Let's start with the chemical problem this site poses. The target is the ribonuclease P protein component from a Chloroflexota bacterium, a small protein that works alongside RNA, and the face we want to cover is crowded with arginines and lysines. Between those positive charges lie greasy patches of leucine, isoleucine and phenylalanine, and off to one side sits a pair of aspartates. A binder therefore has to answer a lot of positive charge, fill the greasy patches, and still tolerate a small acidic corner.

Here is the target chain we are working with: MNGSAIGVGKAERLKKSSDFRVVLQKGRFWADDLMGIRARPNAQGITRIGLITSKKIGKAVVRNRVKRLLREASKPLPIAPGWDIVIIARQAAAEAPYREIEACLRKLLKRANLLGEDG

And here is the 76-residue minibinder we begin from: GVKVLIEEDDDTITFYITYDGKTYTYVIDKNSGEMKAKPKDGSSAVAQKRFNERMEEFFEEFRNILENPDYEFDGD

Co-folded model of the target and the binder:
């Protein structure tokens, strides 16, 4: 019986604007209609996740909801360690339920080969 | 409906347009925007239109998000 969570190490938040800049300029890109991601390897060994939202999503309350859903969707995923990942939420995410946001994020990360050993 | 997936590597951007159970693949040179590959004969006008729209969005919206005031960074 597996008593432990299967995910890869704990991810941290990517916070510094300079770190966002490097990922946006040098990272590889995957996207569908709800969101895009940019990702590149880092030297820290721990995956860091940054969020960007389109202001076309709506007012701050709506954008904050989208950011919360993205954080919730990313936590249980077995994301490979050692990556800086920026998630870019698009206008269509404003109306999307959690299930669609989670499915979209999972799909993009799987396509990018960023889902740990499950991928 | 029509579903879209976009992938970027070092040299190319690939658009996968799925419509009516079929996937149409377009490959674009990342820096020049020139077509490197497109669907063979039998491509869908619907897929072609969606590809054109998404290609324009990519170059307008995602090419330099740092300069785009329509985006908010969740950072310090």

Everything I describe, poses and outcomes alike, comes from computation; nobody has measured binding for any of these designs.

In the starting model, the binder's first strand runs alongside the target strand that holds F29 and A31, pairing backbone to backbone through I6 and E8. Its long helix lays I65 and L66 against greasy residues such as L24, and sets E57 and E61 against R90. Its last strand and tail bring Y71, E72, F73 and D74 to I52, T53 and the basic residues K67 and R71. Each mutation from here on is made on the working design, meaning the best one so far, and is compared with it.

Trial 1 is F62K, on the binder's helix. If F62K is applied to the binder, binding is predicted to go up, and by a large margin. F62 lies against the target's F29, I88 and R90. K62 leaves them and rests near R38, another positive charge, which is no obvious gain. Elsewhere, the backbone of V4 picks up a hydrogen bond to D33 and D10 forms a salt bridge with R28, while R54 gives up its salt bridge with D33. The local contacts don't explain the size of this gain. F62K joins the working design.

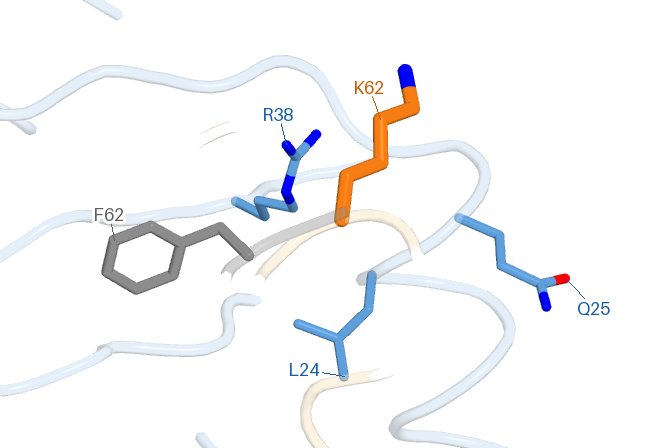
F62K on the binder's helix, with the old side chain in gray, the new one in orange and target residues L24, Q25 and R38 in blue. Throughout, dashed lines are the polar contacts of just the one model drawn; the description keeps to bonds found in a majority of the models.

Trial 2 is I65K, one helical turn further along. For I65K, predicted binding to the target is far lower. I65 sits in a greasy pocket formed by the target's L24, I52 and I88. With lysine there, the model no longer settles on a pose it can trust, so I can't tell you what K65 touches. The likely reason is polarity: a charged side chain is a poor match for three nonpolar neighbors. The working design keeps I65.

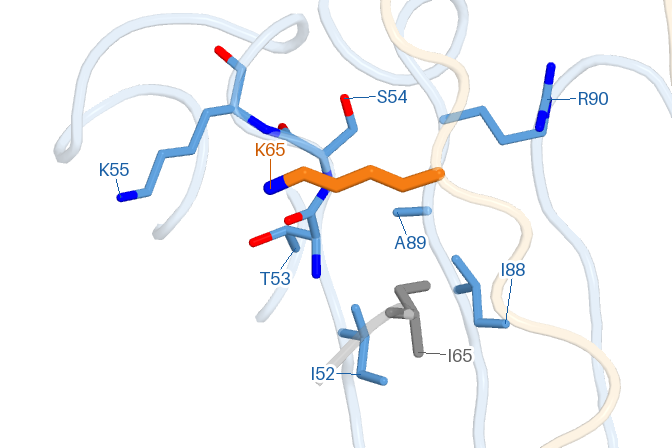
I65K, laid onto the earlier design's pose, near target residues I52, I88 and R90.

Trial 3 is E60D, also on the helix. The E60D variant is set against the working design, and its predicted binding is found to be indistinguishable. Neither E60 nor D60 makes a lasting contact with the target. The mutation keeps the negative charge and only shortens the side chain, so a flat result is what we might expect at a position that doesn't reach the interface. E60 stays.

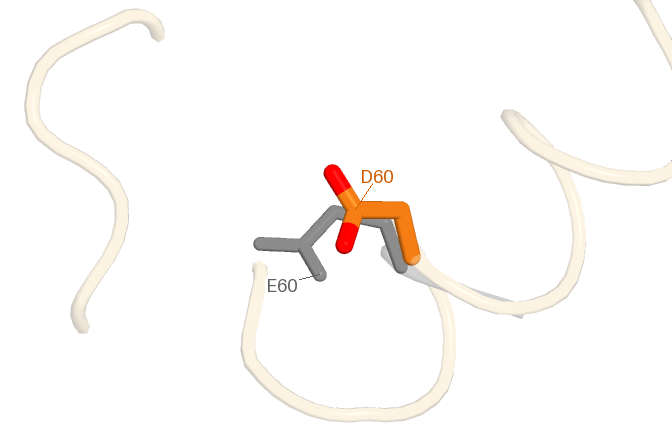
E60D on the binder's helix, where no target residue is close enough to be drawn.

Trial 4 is Y71Q, in the binder's last strand. The binder is altered by Y71Q, and its predicted grip on the target is thereby loosened. Y71 lays its ring against the target's I52 and S54. Q71 manages only slight contact with L24 and I52. Further away, D74 gains a salt bridge with R13, but V4 loses its hydrogen bond to D33 and I6 loses its packing on A31. Glutamine is smaller, polar and not aromatic, so it probably covers this greasy patch less well. Y71 stays.

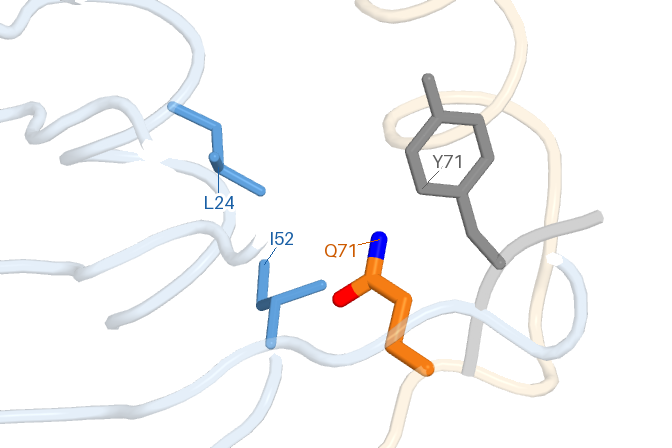
Y71Q in the binder's last strand, beside target residues L24 and I52.

Trial 5 is I6M, in the first strand. If I6M is applied to the binder, binding is predicted to stay about flat. I6 packs on F29 and A31 of the target and pairs with A31 through the backbone, and M6 does all of that too. A few charged contacts shuffle elsewhere: R54 regains its salt bridge with D33, and D74 loses the one with K67. One nonpolar side chain replaces another here, which plausibly accounts for the steady result. The working design keeps I6.

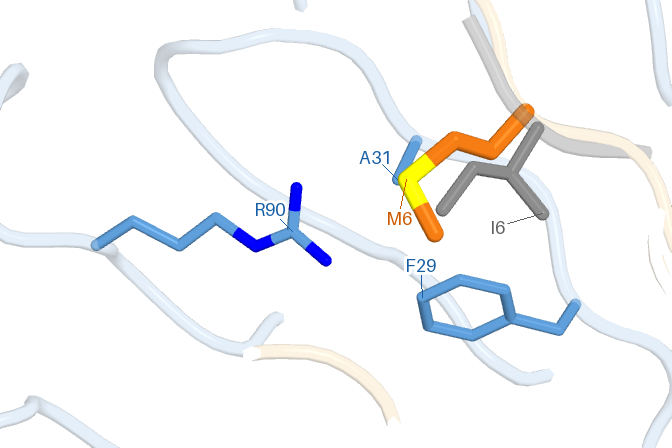
I6M in the binder's first strand, against target residues F29, A31 and R90.

Trial 6 is D10E, in the loop after that strand. For D10E, predicted binding to the target is steady. D10 makes a salt bridge with the target's R28. E10 carries the same charge on a longer side chain, yet in the model it only grazes R28. Since the bridge goes and the prediction hardly moves, this contact probably contributes little. D10 stays.

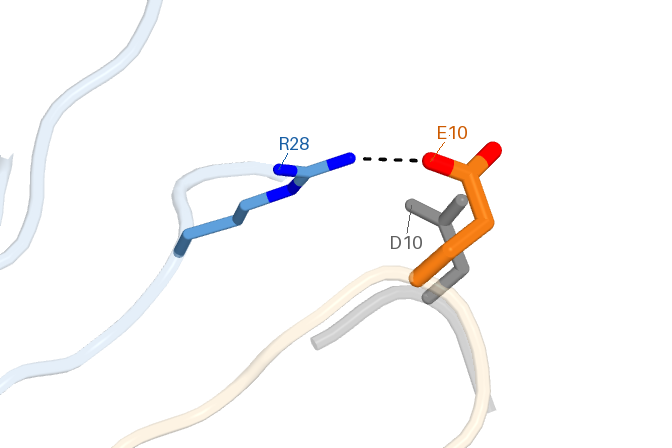
D10E in a binder loop, facing target residue R28.

Trial 7 is F58Y, back on the helix. The F58Y variant is set against the working design, and its predicted binding is found to be superior. F58 packs on the target's F29, and Y58 does the same, so the aromatic contact survives. Tyrosine adds a polar hydroxyl, but the model shows no new hydrogen bond from it to the target. Other shifts are small: F73 now packs on L24, and K62 is no longer crowded against R38. The contacts leave the gain largely unexplained. F58Y is carried forward, so the working design now holds both K62 and Y58.

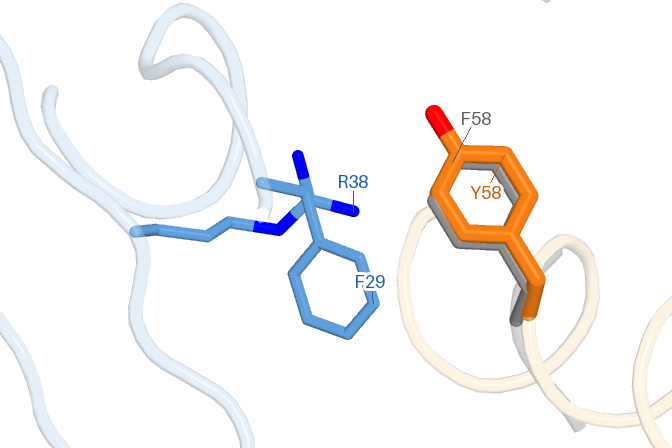
F58Y on the binder's helix, near target residues F29 and R38.

Trial 8 is E8M, in the first strand. The binder is altered by E8M, and its predicted grip on the target is thereby loosened. E8 does several jobs: its side chain makes a salt bridge with the target's R38 and a hydrogen bond to the backbone of F29, and its own backbone pairs with F29. M8 keeps the backbone pairing and the packing on R28 and F29, but loses both side-chain interactions. An uncharged methionine can't answer R38, and that is the likely cost. E8 stays.

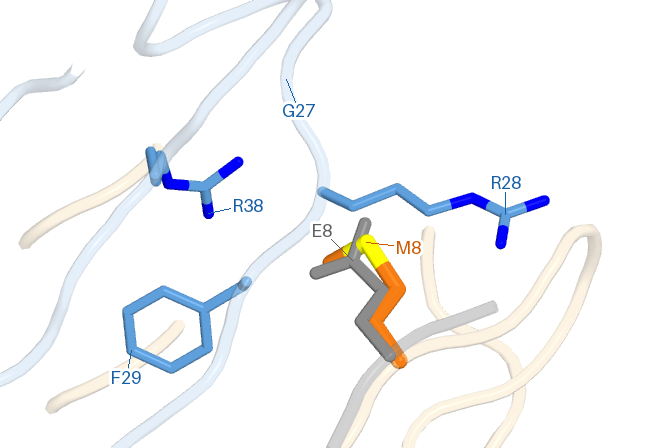
E8M in the binder's first strand, beside target residues R28, F29 and R38.

Trial 9 is V4N, near the start of the same strand. If V4N is applied to the binder, binding is predicted to go down, and steeply. V4 meets the target's D33 through a backbone hydrogen bond. N4 also hydrogen-bonds to D33 and packs on it, so on paper the local contact looks at least as good. D10 loses its salt bridge with R28, but trial 6 suggests that this matters little. The contacts don't explain the drop; all we can say is that a nonpolar side chain has become a polar one. V4 stays.

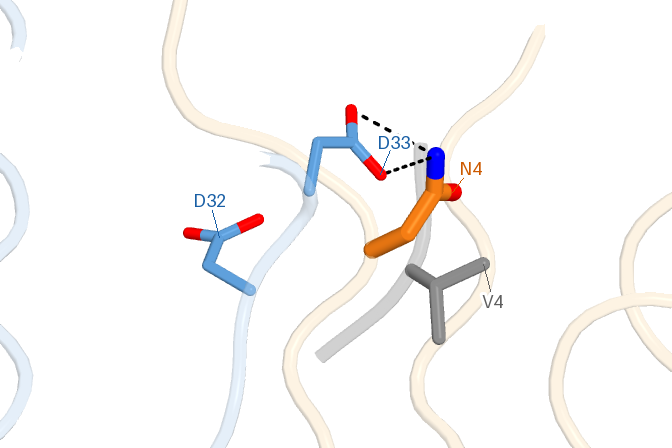
V4N near the start of the binder's first strand, facing target residues D32 and D33.

Trial 10 is D74K, in the binder's tail. For D74K, predicted binding to the target is lower. D74 makes salt bridges with the target's K67 and R71, and its backbone pairs with L51. K74 loses all of these and only skims K15. D76, further along the tail, lets go of K15 as well. Charge offers a simple reading: a positive side chain has replaced a negative one in a strongly basic area. D74 stays.

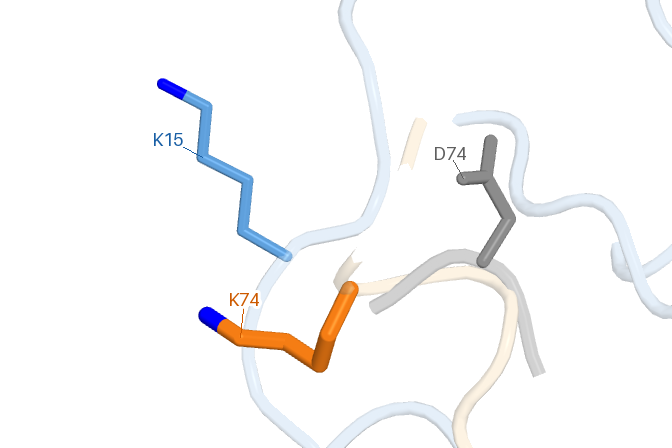
D74K in the binder's tail, near target residue K15.

Trial 11 is R50K, near the start of the helix. The R50K variant is set against the working design, and its predicted binding is found to be indistinguishable. R50 makes a salt bridge with the target's D33 while sitting near the like charge of R90. K50 has only a light touch on D33. Meanwhile R54 gains a hydrogen bond to the backbone of D32, and E61 loses its salt bridge with R90. The positive charge is kept, which may be why so little changes. R50 stays.

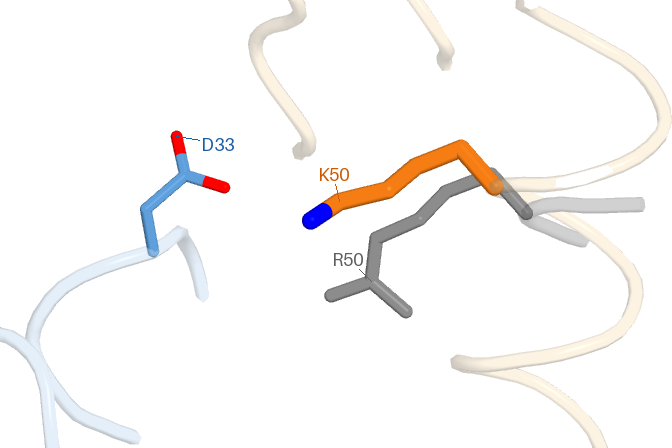
R50K near the start of the binder's helix, facing target residue D33.

Trial 12 is V4R, a second look at position 4. The binder is altered by V4R, and its predicted grip on the target is thereby loosened, again by a large margin. R4 forms a salt bridge with D33, replacing valine's backbone hydrogen bond. But R50 loses its own salt bridge with D33, and P69 loses its hydrogen bond to K55. As with asparagine, a polar side chain finds D33 and the prediction still falls, so this position seems to favor a nonpolar residue for reasons the contacts don't show. V4 stays.

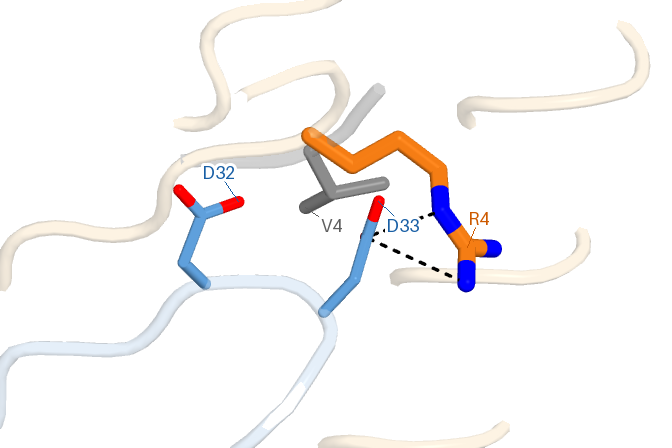
V4R near the start of the binder's first strand, facing target residues D32 and D33.

Trial 13 is E8A, a return to position 8. If E8A is applied to the binder, binding is predicted to go down. A8 keeps only the backbone pairing with the target's F29. The salt bridge with R38, the side-chain hydrogen bond to F29's backbone and the packing on R28 and F29 all vanish. Methionine kept that packing and also fell short, so the missing acid is the more likely common cause. E8 stays.

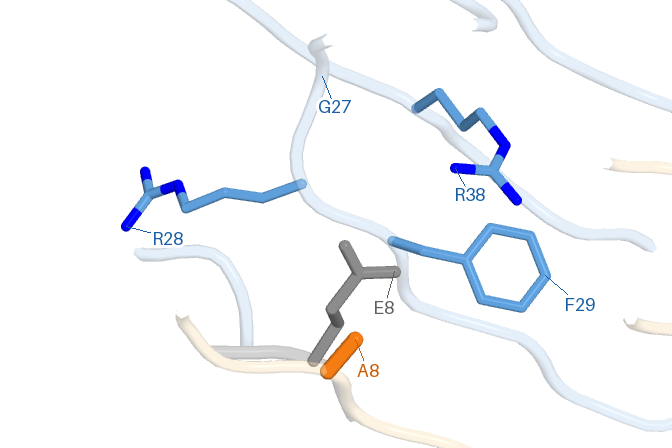
E8A in the binder's first strand, beside target residues R28, F29 and R38.

Trial 14 is V2H, in the loose leading end of the binder. For V2H, predicted binding to the target is steady. Both V2 and H2 only brush D33. E61 loses its salt bridge with R90, with no visible penalty. A side chain with so little contact probably has little influence. V2 stays.

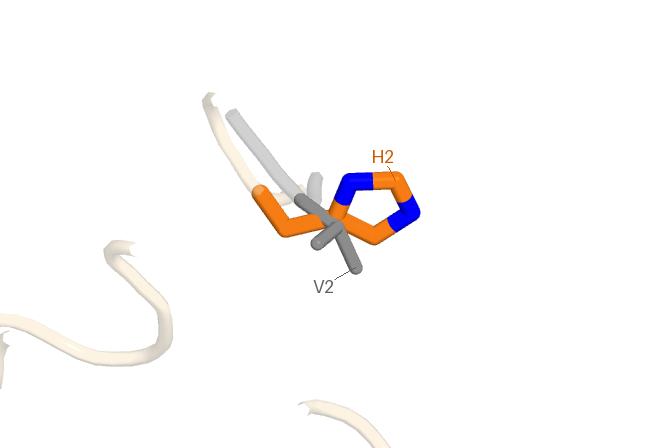
V2H at the binder's leading end, where no target residue is close enough to be drawn.

Trial 15 is D10N, back in the loop. The D10N variant is set against the working design, and its predicted binding is found to be indistinguishable. N10 has no charge, and the salt bridge with the target's R28 is gone, with no lasting contact in its place. Together with D10E, this suggests the bridge is dispensable. D10 stays.

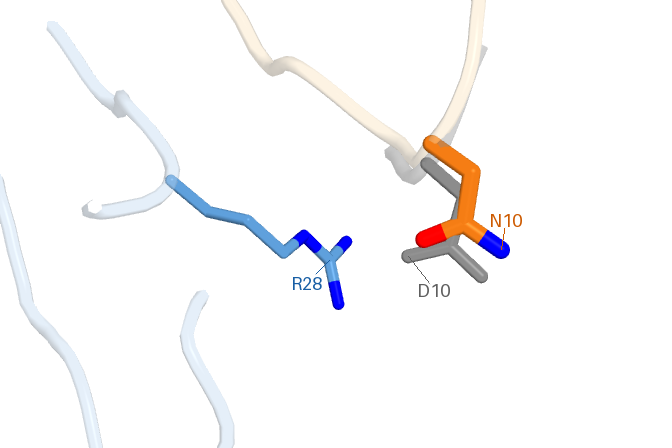
D10N in a binder loop, facing target residue R28.

Trial 16 is E67D, near the end of the helix. The binder is altered by E67D, and its predicted grip on the target is kept about as it was. E67 has no lasting contact, whereas D67 forms a salt bridge with the target's R21, and Y58 gains a hydrogen bond to R38. Even so, the prediction doesn't move, so an added contact in a model need not mean stronger predicted binding. E67 stays.

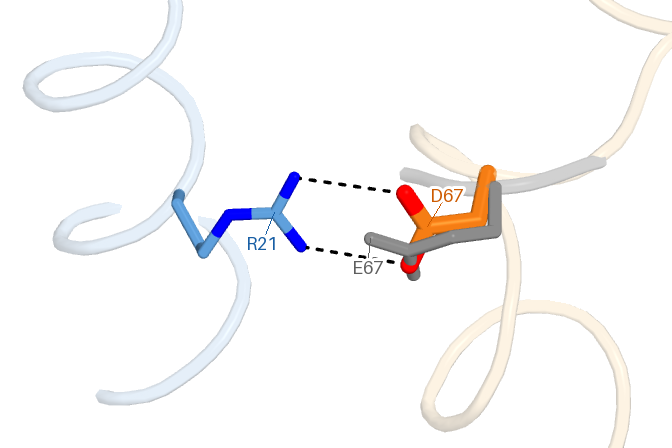
E67D near the end of the binder's helix, close to target residue R21.

So the best design overall is the starting binder with two mutations, F62K and F58Y, and it is predicted to bind far better than the start: GVKVLIEEDDDTITFYITYDGKTYTYVIDKNSGEMKAKPKDGSSAVAQKRFNERMEEYFEEKRNILENPDYEFDGD

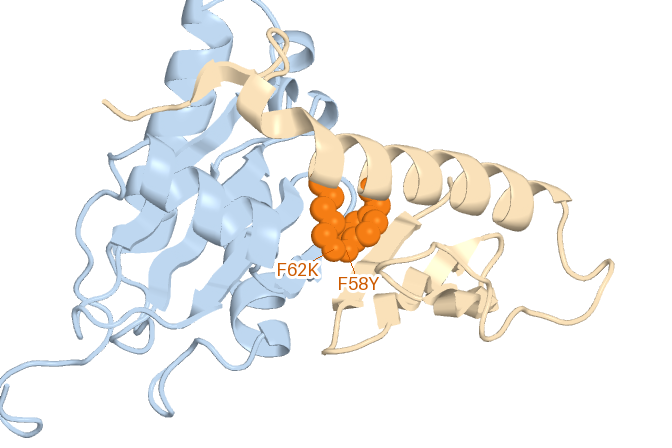
The whole final complex, with the target in pale blue, the binder in pale orange and the side chains that differ from the start as orange spheres.

What does this target want from a binder, then? The predictions favor a nonpolar residue at position 65, against L24, I52 and I88, and they disfavor lysine there. At 71 they favor the aromatic tyrosine over glutamine. Position 6 accepts isoleucine or methionine over F29 and A31.

Around the basic residues, they favor acids in particular places. Glutamate at 8 faces R38, and neither methionine nor alanine replaces it. Aspartate at 74 faces K67 and R71, and lysine is a poor substitute. E7, E57, E61 and E72 also make salt bridges with the target's basic residues in the final model, but no trial changes them, so their value is untested.

Not every charged contact counts equally. The salt bridge from D10 to R28 can go without a clear predicted cost, and R50 can become lysine. Near D33, keep valine at 4: asparagine and arginine both reach that aspartate, and both are predicted to do far worse.

On the helix, lysine at 62 and tyrosine at 58 are the favored changes, though the contacts don't tell us why. Avoid putting charge into the greasy pocket or positive charge beside K67 and R71, and don't judge a mutation just by the contacts it adds.